# A nanobody against a Chloroflexota response regulatory domain

The target is a response regulatory domain-containing protein from Chloroflexota.

Target sequence: MMTKTVQALIIDDDAYNVYVMERFLDKENISYVTIGDTSNLEDELDRCEQIDLVLLDLEMPHKDGYEVIDILKERYGDSVPIVACTVHTAEINRARKIGFSGFIAKPLDMDRFSDQISRILSGEEIWEAR

Starting nanobody, numbered sequentially along the chain: QVQLVESGGGLVQAGGSLRLSCAASGRLTSDYVMGWFRQAPGKERDIVAAISRKNGYTYYADSVKGRFTISRDNAKNTVYLQMNSLKPEDTAVYYCNAYRYDRSSGRYEHSWGQGTQVTVSS

The two are predicted to dock like this:
Amino acid sequence: MMTKTVQALIIDDDAYNVYVMERFLDKENISYVTIGDTSNLEDELDRCEQIDLVLLDLEMPHKDGYEVIDILKERYGDSVPIVACTVHTAEINRARKIGFSGFIAKPLDMDRFSDQISRILSGEEIWEAR
Amino acid sequence: QVQLVESGGGLVQAGGSLRLSCAASGRLTSDYVMGWFRQAPGKERDIVAAISRKNGYTYYADSVKGRFTISRDNAKNTVYLQMNSLKPEDTAVYYCNAYRYDRSSGRYEHSWGQGTQVTVSS
Repeated sequence: MMTKTVQALIIDDDAYNVYVMERFLDKENISYVTIGDTSNLEDELDRCEQIDLVLLDLEMPHKDGYEVIDILKERYGDSVPIVACTVHTAEINRARKIGFSGFIAKPLDMDRFSDQISRILSGEEIWEAR
Repeated sequence: QVQLVESGGGLVQAGGSLRLSCAASGRLTSDYVMGWFRQAPGKERDIVAAISRKNGYTYYADSVKGRFTISRDNAKNTVYLQMNSLKPEDTAVYYCNAYRYDRSSGRYEHSWGQGTQVTVSS
């Protein structure tokens, strides 16, 4: 039986975006760890324990989300959903082809966020550009 | 390292106003988010408002929207919280905070001030 605390991994290099995501996850009683710099991504991932979901921004200066996805899939396989969370909503079709488990547009909508996360954690893929 | 000093707290009657200030010292780069949290007795510390130093985007808790305004003066490394239409439930210790990615820990981290008491009497 898994622990009851869900833990998300946030990968995003912008402090404001991470700050807001944390407020949304707090309201869902989801704990989180953060990676703000992908230049040493594999070492940072080695420091993470029990990740149930990844929330990954697509635009970052060293490795962007498309460069990161293969590393994440190699580490977590199919058991951990890897969801793109980005302001770049035109990227939804590319993200789907590359193998993300879902896509949520920024800015996050608190009224929708609870349902989106619940469905993702139950194994549903979410592909929402709005 | 960033150090934060709050001021402006006090006792005020319901419906009144207060302005909190937070002076920051140390290396305060543009990638910081500055903000205010509050903690009432027996409760967890909770978000009030935040502002991005880079672009000025603001976040407000639902309980304070329309009554509180966060602002910044980057030249003085200071953030302000204008609190209008105060209610007894706003009574708390208010903490200034600074938030950014800390490369030495590899995590986003909060830095906290010592807090300033706000008491709203009915």

All structures and effects on binding described here come from computation, not measurement.

## Round 1: D31F

The binder's D31, in CDR1, only grazes the target's A15. With phenylalanine there, the nanobody is expected to be a much weaker binder than the starting design, our baseline. The variant has no reliable pose. Losing so light a contact hardly explains that, but the ring may be too bulky or too nonpolar for the site.

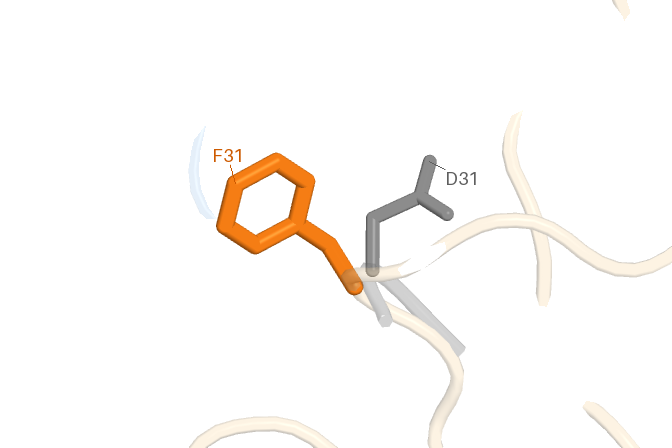
D31F, with no target residue near enough to draw; close-ups show the old side chain in gray, the new one in orange and target residues in blue. Only one of the repeated predictions is pictured each time, with dashes for its possible hydrogen bonds; only those that persist from model to model count as bonds in the text.

## Round 2: Y99N + Y108M

Both tyrosines belong to CDR3. Y99 lies against the target's A15 and Y19 and hydrogen-bonds to E22. Y108 hydrogen-bonds to the target backbone at D12, D13 and D14 while resting on D14, A15, V18, T34 and G36.

The pair is predicted to be very harmful, and the complex can no longer be modelled with confidence. Neither replacement offers a ring with a hydroxyl at its tip, though we cannot tell which loss matters more.

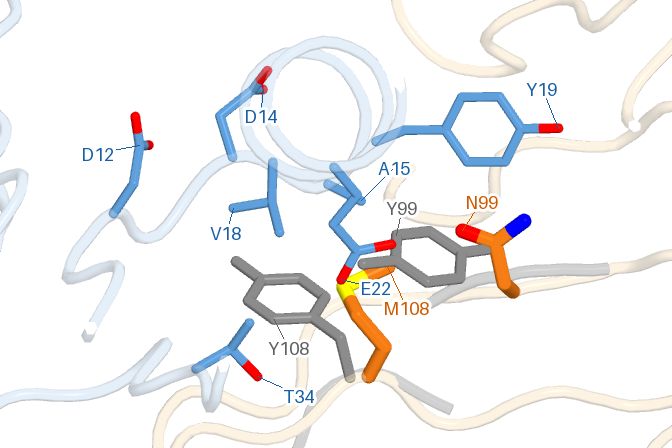
Y99N + Y108M laid onto the earlier design's pose, with target D12, D14, A15, V18, Y19, E22 and T34.

## Round 3: Y59W + N97G

Y59 in CDR2 leans on the target's R23, and N97 in CDR3 just brushes its Y19. This variant ranks lower than the baseline.

W59 keeps R23 and also reaches the target's Y16, while G97 makes no lasting contact. Elsewhere, the binder's I47 loses R23 and its Y99 loses A15. The bigger ring or the more flexible glycine could be unsettling the neighbouring packing.

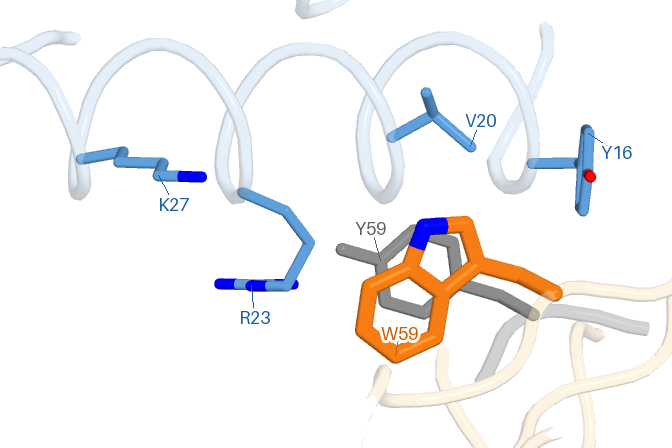
Y59W with target Y16, V20, R23 and K27.

## Round 4: Y101E

Y101 in CDR3 covers the target's loop residues G36 and D37. Glutamate here is expected to reduce affinity. It retains both contacts and even adds a hydrogen bond to the D37 backbone, but it brings its negative charge close to that aspartate. Repulsion probably outweighs the new bond.

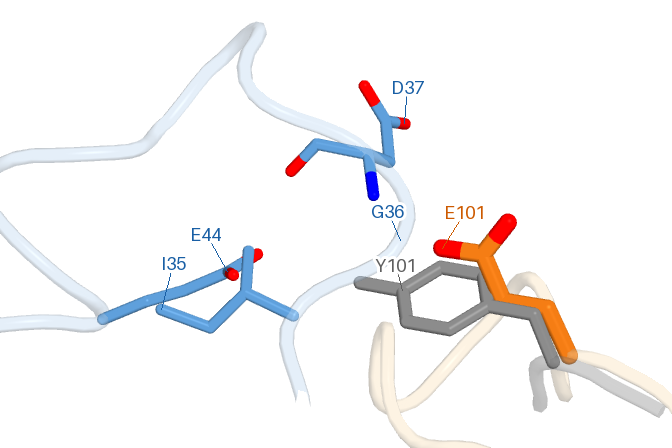
Y101E with target I35, G36, D37 and E44.

## Round 5: Y99H + Y108N

These substitutions replace the binder's Y99, which touches the target's A15, Y19 and E22, and Y108, which bonds to the D12–D14 backbone. Together they are expected to hurt badly, and no dependable pose emerges. Both new side chains can form hydrogen bonds, but they are shorter than tyrosine and may fail to reach the same partners.

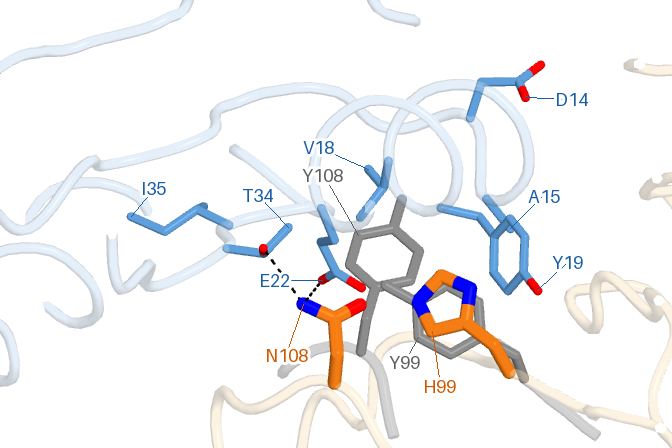
Y99H + Y108N with target D14, A15, V18, Y19, E22, T34 and I35.

## Round 6: S52Q + Y108K

S52 in CDR2 sits against the target's Y16, and Y108 fills the space by A15, V18, T34 and G36. The variant ranks far lower, with its placement on the target uncertain. Lysine might seem suited to the target's acidic D12–D14 stretch, but tyrosine bonds to the backbone there, and a flexible amine is probably a poor substitute. Glutamine may also crowd Y16.

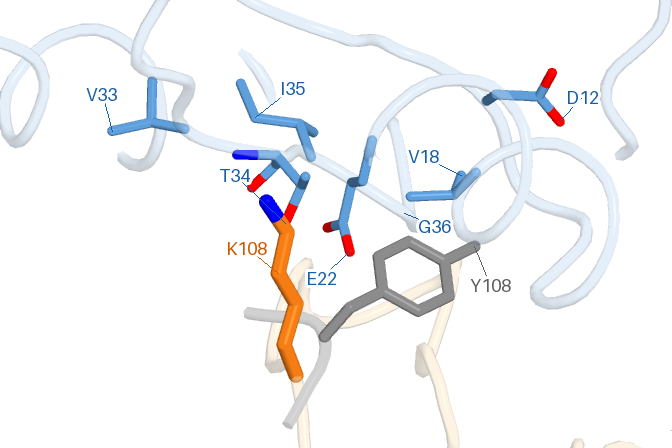
Y108K laid onto the earlier design's pose, with target D12, V18, E22, V33, T34, I35 and G36.

## Round 7: D31N + H110Y

The binder's D31 has only its glancing contact with the target's A15, and H110 in CDR3 rests on Y19. The double substitution is expected to enhance affinity and becomes the baseline.

N31 hydrogen-bonds to the target backbone at D13 and A15. Unlike aspartate, its amide can donate hydrogen bonds, and it carries no negative charge near the acidic loop. Y110 stays on Y19 and adds hydrogen bonds to E22 and R23, while the binder's Y99 picks up V18. Both changes make chemical sense, and their contributions cannot be separated.

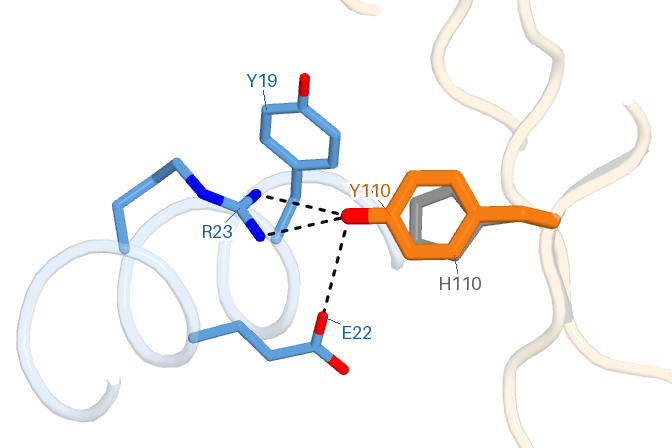
H110Y with target Y19, E22 and R23.

## Round 8: S105R + Y110K

The backbone of S105 in CDR3 hydrogen-bonds to the target's R47, and the new Y110 engages Y19, E22 and R23. Changing both gives what is expected to be a weaker binder.

R105 finds no stable partner. K110 gives up the tyrosine's contacts and places a positive charge near R23. Either change could account for the drop, and the nearby E22 apparently does not rescue the lysine.

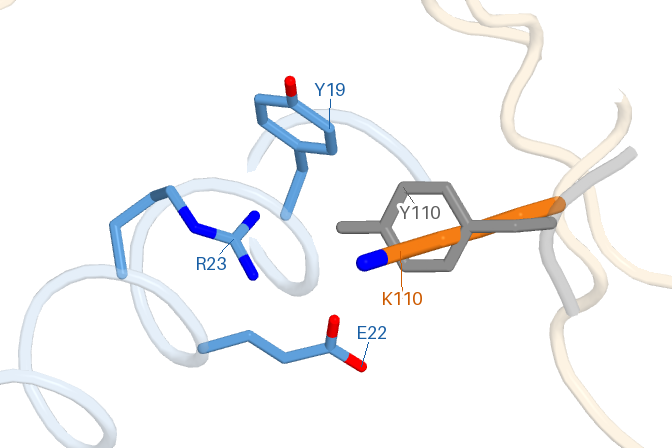
Y110K with target Y19, E22 and R23.

## Round 9: N31S + Y108T

The binder's N31 bonds to the target backbone at D13 and A15, and Y108 does so at D12–D14 and T34. This combination is predicted to be severely harmful and yields no trustworthy pose. Serine and threonine carry hydroxyls, but probably too close to their own backbone to preserve the bonds to the acidic loop.

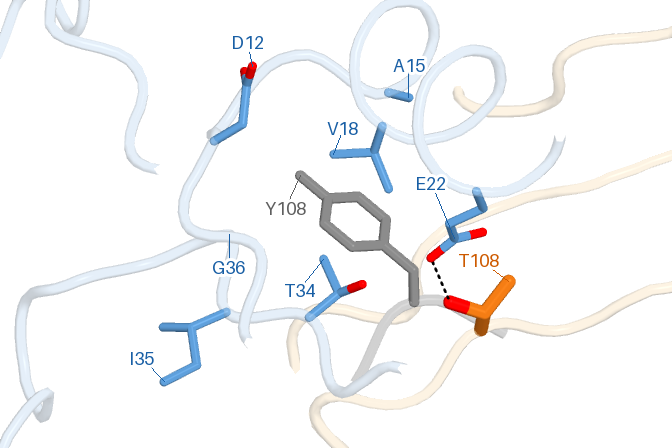
Y108T with target D12, A15, V18, E22, T34, I35 and G36.

## Round 10: Y101V + S105Y

The binder's Y101 lies over the target's G36 and D37, and S105 makes its backbone hydrogen bond to R47. The pair is expected to help and is carried forward as the baseline.

V101 touches only G36, and Y105 rests against R47. The binder's G106 now forms backbone-to-backbone hydrogen bonds with G36 and D37, and its R107 meets the target's V33, although its R103 loses a salt bridge to D37. A smaller residue at 101 may let CDR3 settle closer to the target backbone, but this round alone cannot assign credit.

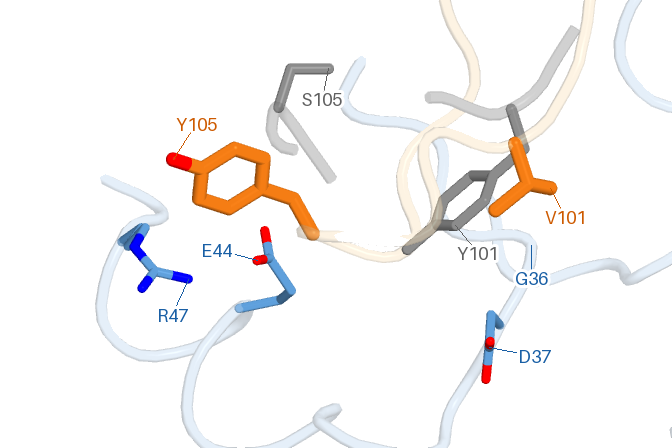
Y101V + S105Y with target G36, D37, E44 and R47.

## Round 11: S52M

Methionine replaces the small CDR2 serine that abuts the target's Y16. A much weaker binder is expected. M52 still touches Y16, but the binder's K54 loses its salt bridge to D14, and Y108 loses its bond to the D13 backbone. The longer side chain seems to disturb the fit along the neighbouring acidic loop.

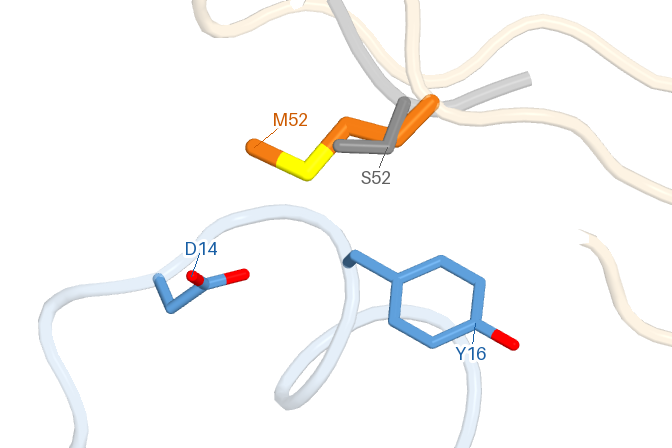
S52M with target D14 and Y16.

## Round 12: R107S + Y108L

In the baseline, CDR3's R107 touches the target's V33 and forms a salt bridge with E44, while Y108 bonds to the backbone from D12 to A15. Replacing them is expected to reduce affinity sharply.

The nanobody shifts on the target. S107 holds no persistent contact, and L108 merely skims E22. The binder's V101 moves onto A15 and V18, its Y99 loses packing against V18 and E22, and its I47 leaves R23. The two original residues plausibly help hold CDR3 in register.

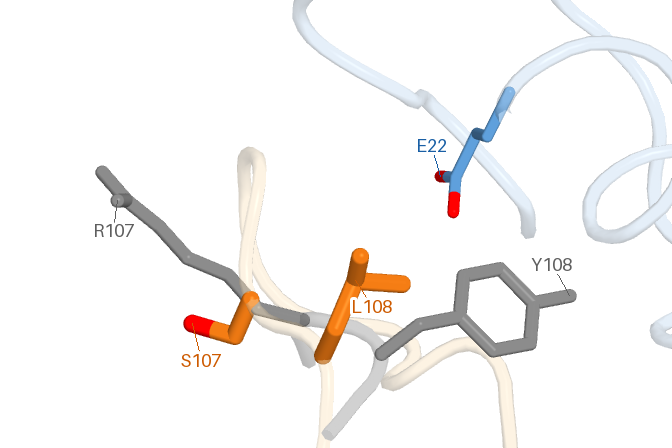
R107S + Y108L near target E22, with the old binder laid onto the new pose.

## Round 13: Y105S

This substitution restores the original serine in place of the binder's Y105, which lies against the target's R47. It is predicted to be helpful, and the variant becomes the baseline.

S105 makes only faint contact with E44, so its contacts do not explain the gain. The comparison is still informative. This design differs from the round 7 baseline only by Y101V and ranks higher, which credits the valine with the advance in round 10.

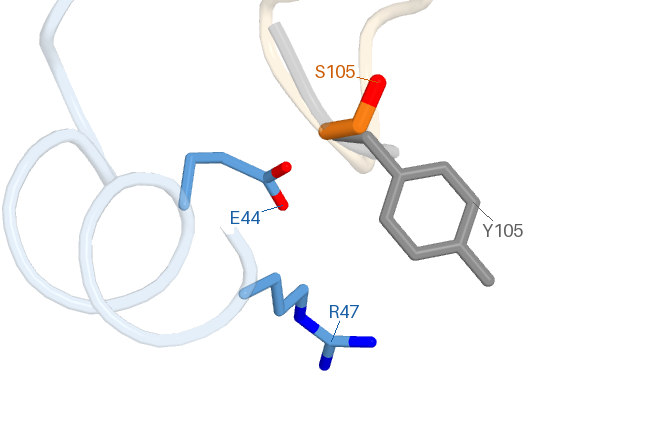
Y105S with target E44 and R47.

## Round 14: Y57V + Y108H

Y57 in CDR2 rests on the target's Y16. Y108 bonds to the backbone at D12–A15 and T34 and lies against A15, V18 and T34–G36. The resulting design ranks far below the baseline.

V57 still touches Y16, and the binder's F37 and Y59 gain contacts with Y19 and Y16, respectively. H108 keeps much of the packing and the bonds to D12 and T34, but not those to D13, D14 and A15. That thinner network is a likely cause, though losing the ring at 57 may contribute.

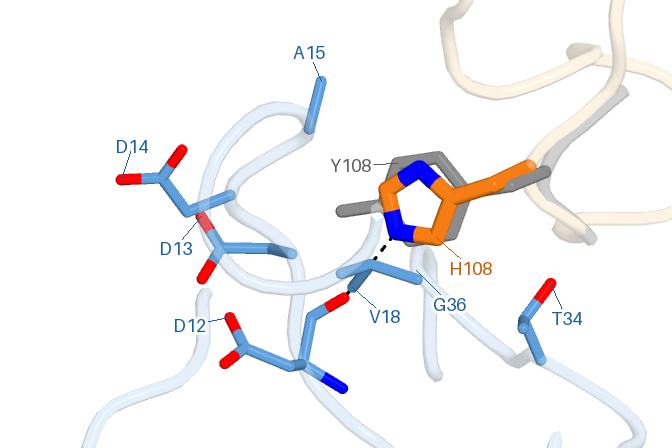
Y108H with target D12, D13, D14, A15, V18, T34 and G36.

## Round 15: S52T + Y99W

The binder's S52 adjoins the target's Y16, and Y99 lies along A15, V18, Y19 and E22, hydrogen-bonding to the glutamate. Enlarging both is expected to hurt greatly, and the pose becomes unreliable. Tryptophan lacks the hydroxyl that reaches E22, and either added bulk could overfill a snug site.

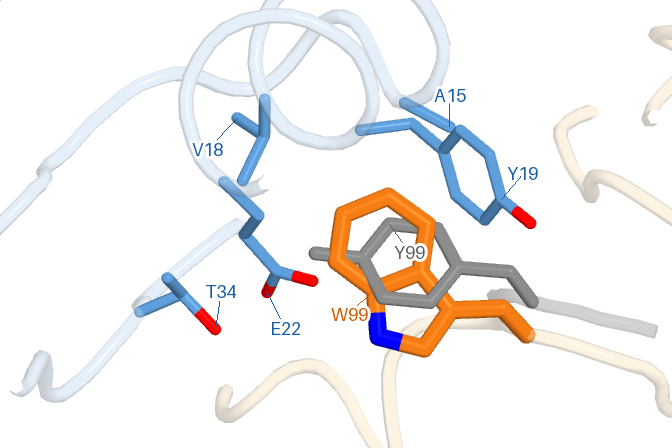
Y99W with target A15, V18, Y19, E22 and T34.

## Round 16: Y108G

Glycine removes the binder side chain that spans from the target's D12–A15 backbone to V18 and T34–G36. The substitution is predicted to be highly harmful.

G108 keeps no regular contact. The binder's Y99 also loses packing against E22, and G106 loses its backbone bond to D37. With nothing else changed, this is direct evidence for the importance of Y108, which appears to support the rest of CDR3 too.

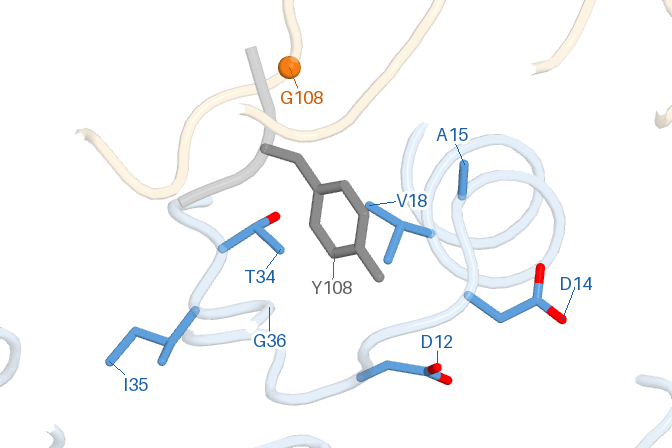
Y108G with target D12, D14, A15, V18, T34, I35 and G36.

## What this target wants from a binder

The best design is the round 13 baseline, carrying D31N + Y101V + H110Y. It ranks far higher than the starting nanobody, and its interface is predicted with confidence.

Final sequence: QVQLVESGGGLVQAGGSLRLSCAASGRLTSNYVMGWFRQAPGKERDIVAAISRKNGYTYYADSVKGRFTISRDNAKNTVYLQMNSLKPEDTAVYYCNAYRVDRSSGRYEYSWGQGTQVTVSS

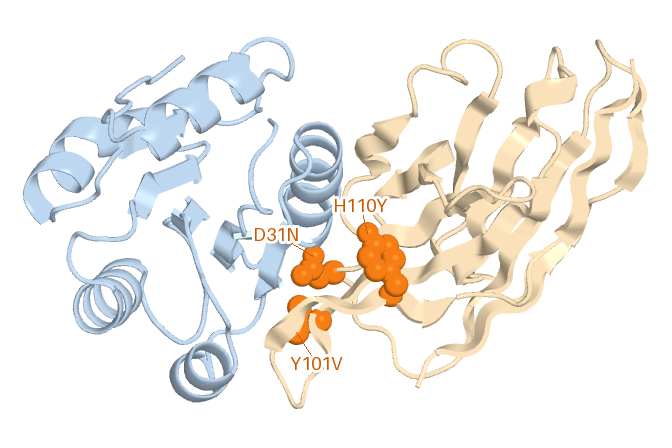
The final complex, with the target in pale blue, the binder in pale orange and side chains that differ from the start as orange spheres.

Above all, the predictions favor tyrosine at binder position 108, where it packs between the target's helix and T34–G36 and hydrogen-bonds to the D12–A15 backbone. Every variant lacking it ranks far lower, though only glycine was tried alone. Asparagine at 31 suits the same stretch of backbone.

Along the target's helix, the favored design uses tyrosines at 99 and 110 to cover Y19 and bond to E22, with Y110 also reaching R23. The evidence for both comes from paired substitutions. The binder's V33, I47, A50, Y57 and Y59 complete the packing around Y16, Y19 and R23, and a small serine is preferred at 52.

At 101, the predictions favor compact, uncharged valine, probably because it lets the binder's G106 pair with the target's G36–D37 backbone. Serine is preferred to tyrosine at 105. Salt bridges from the binder's K54 to D14 and R107 to E44 remain, though neither was tested alone.

The predictions argue against phenylalanine at 31, extra bulk at 52, negative charge beside the target's D37 and, less cleanly, positive charge beside its R23.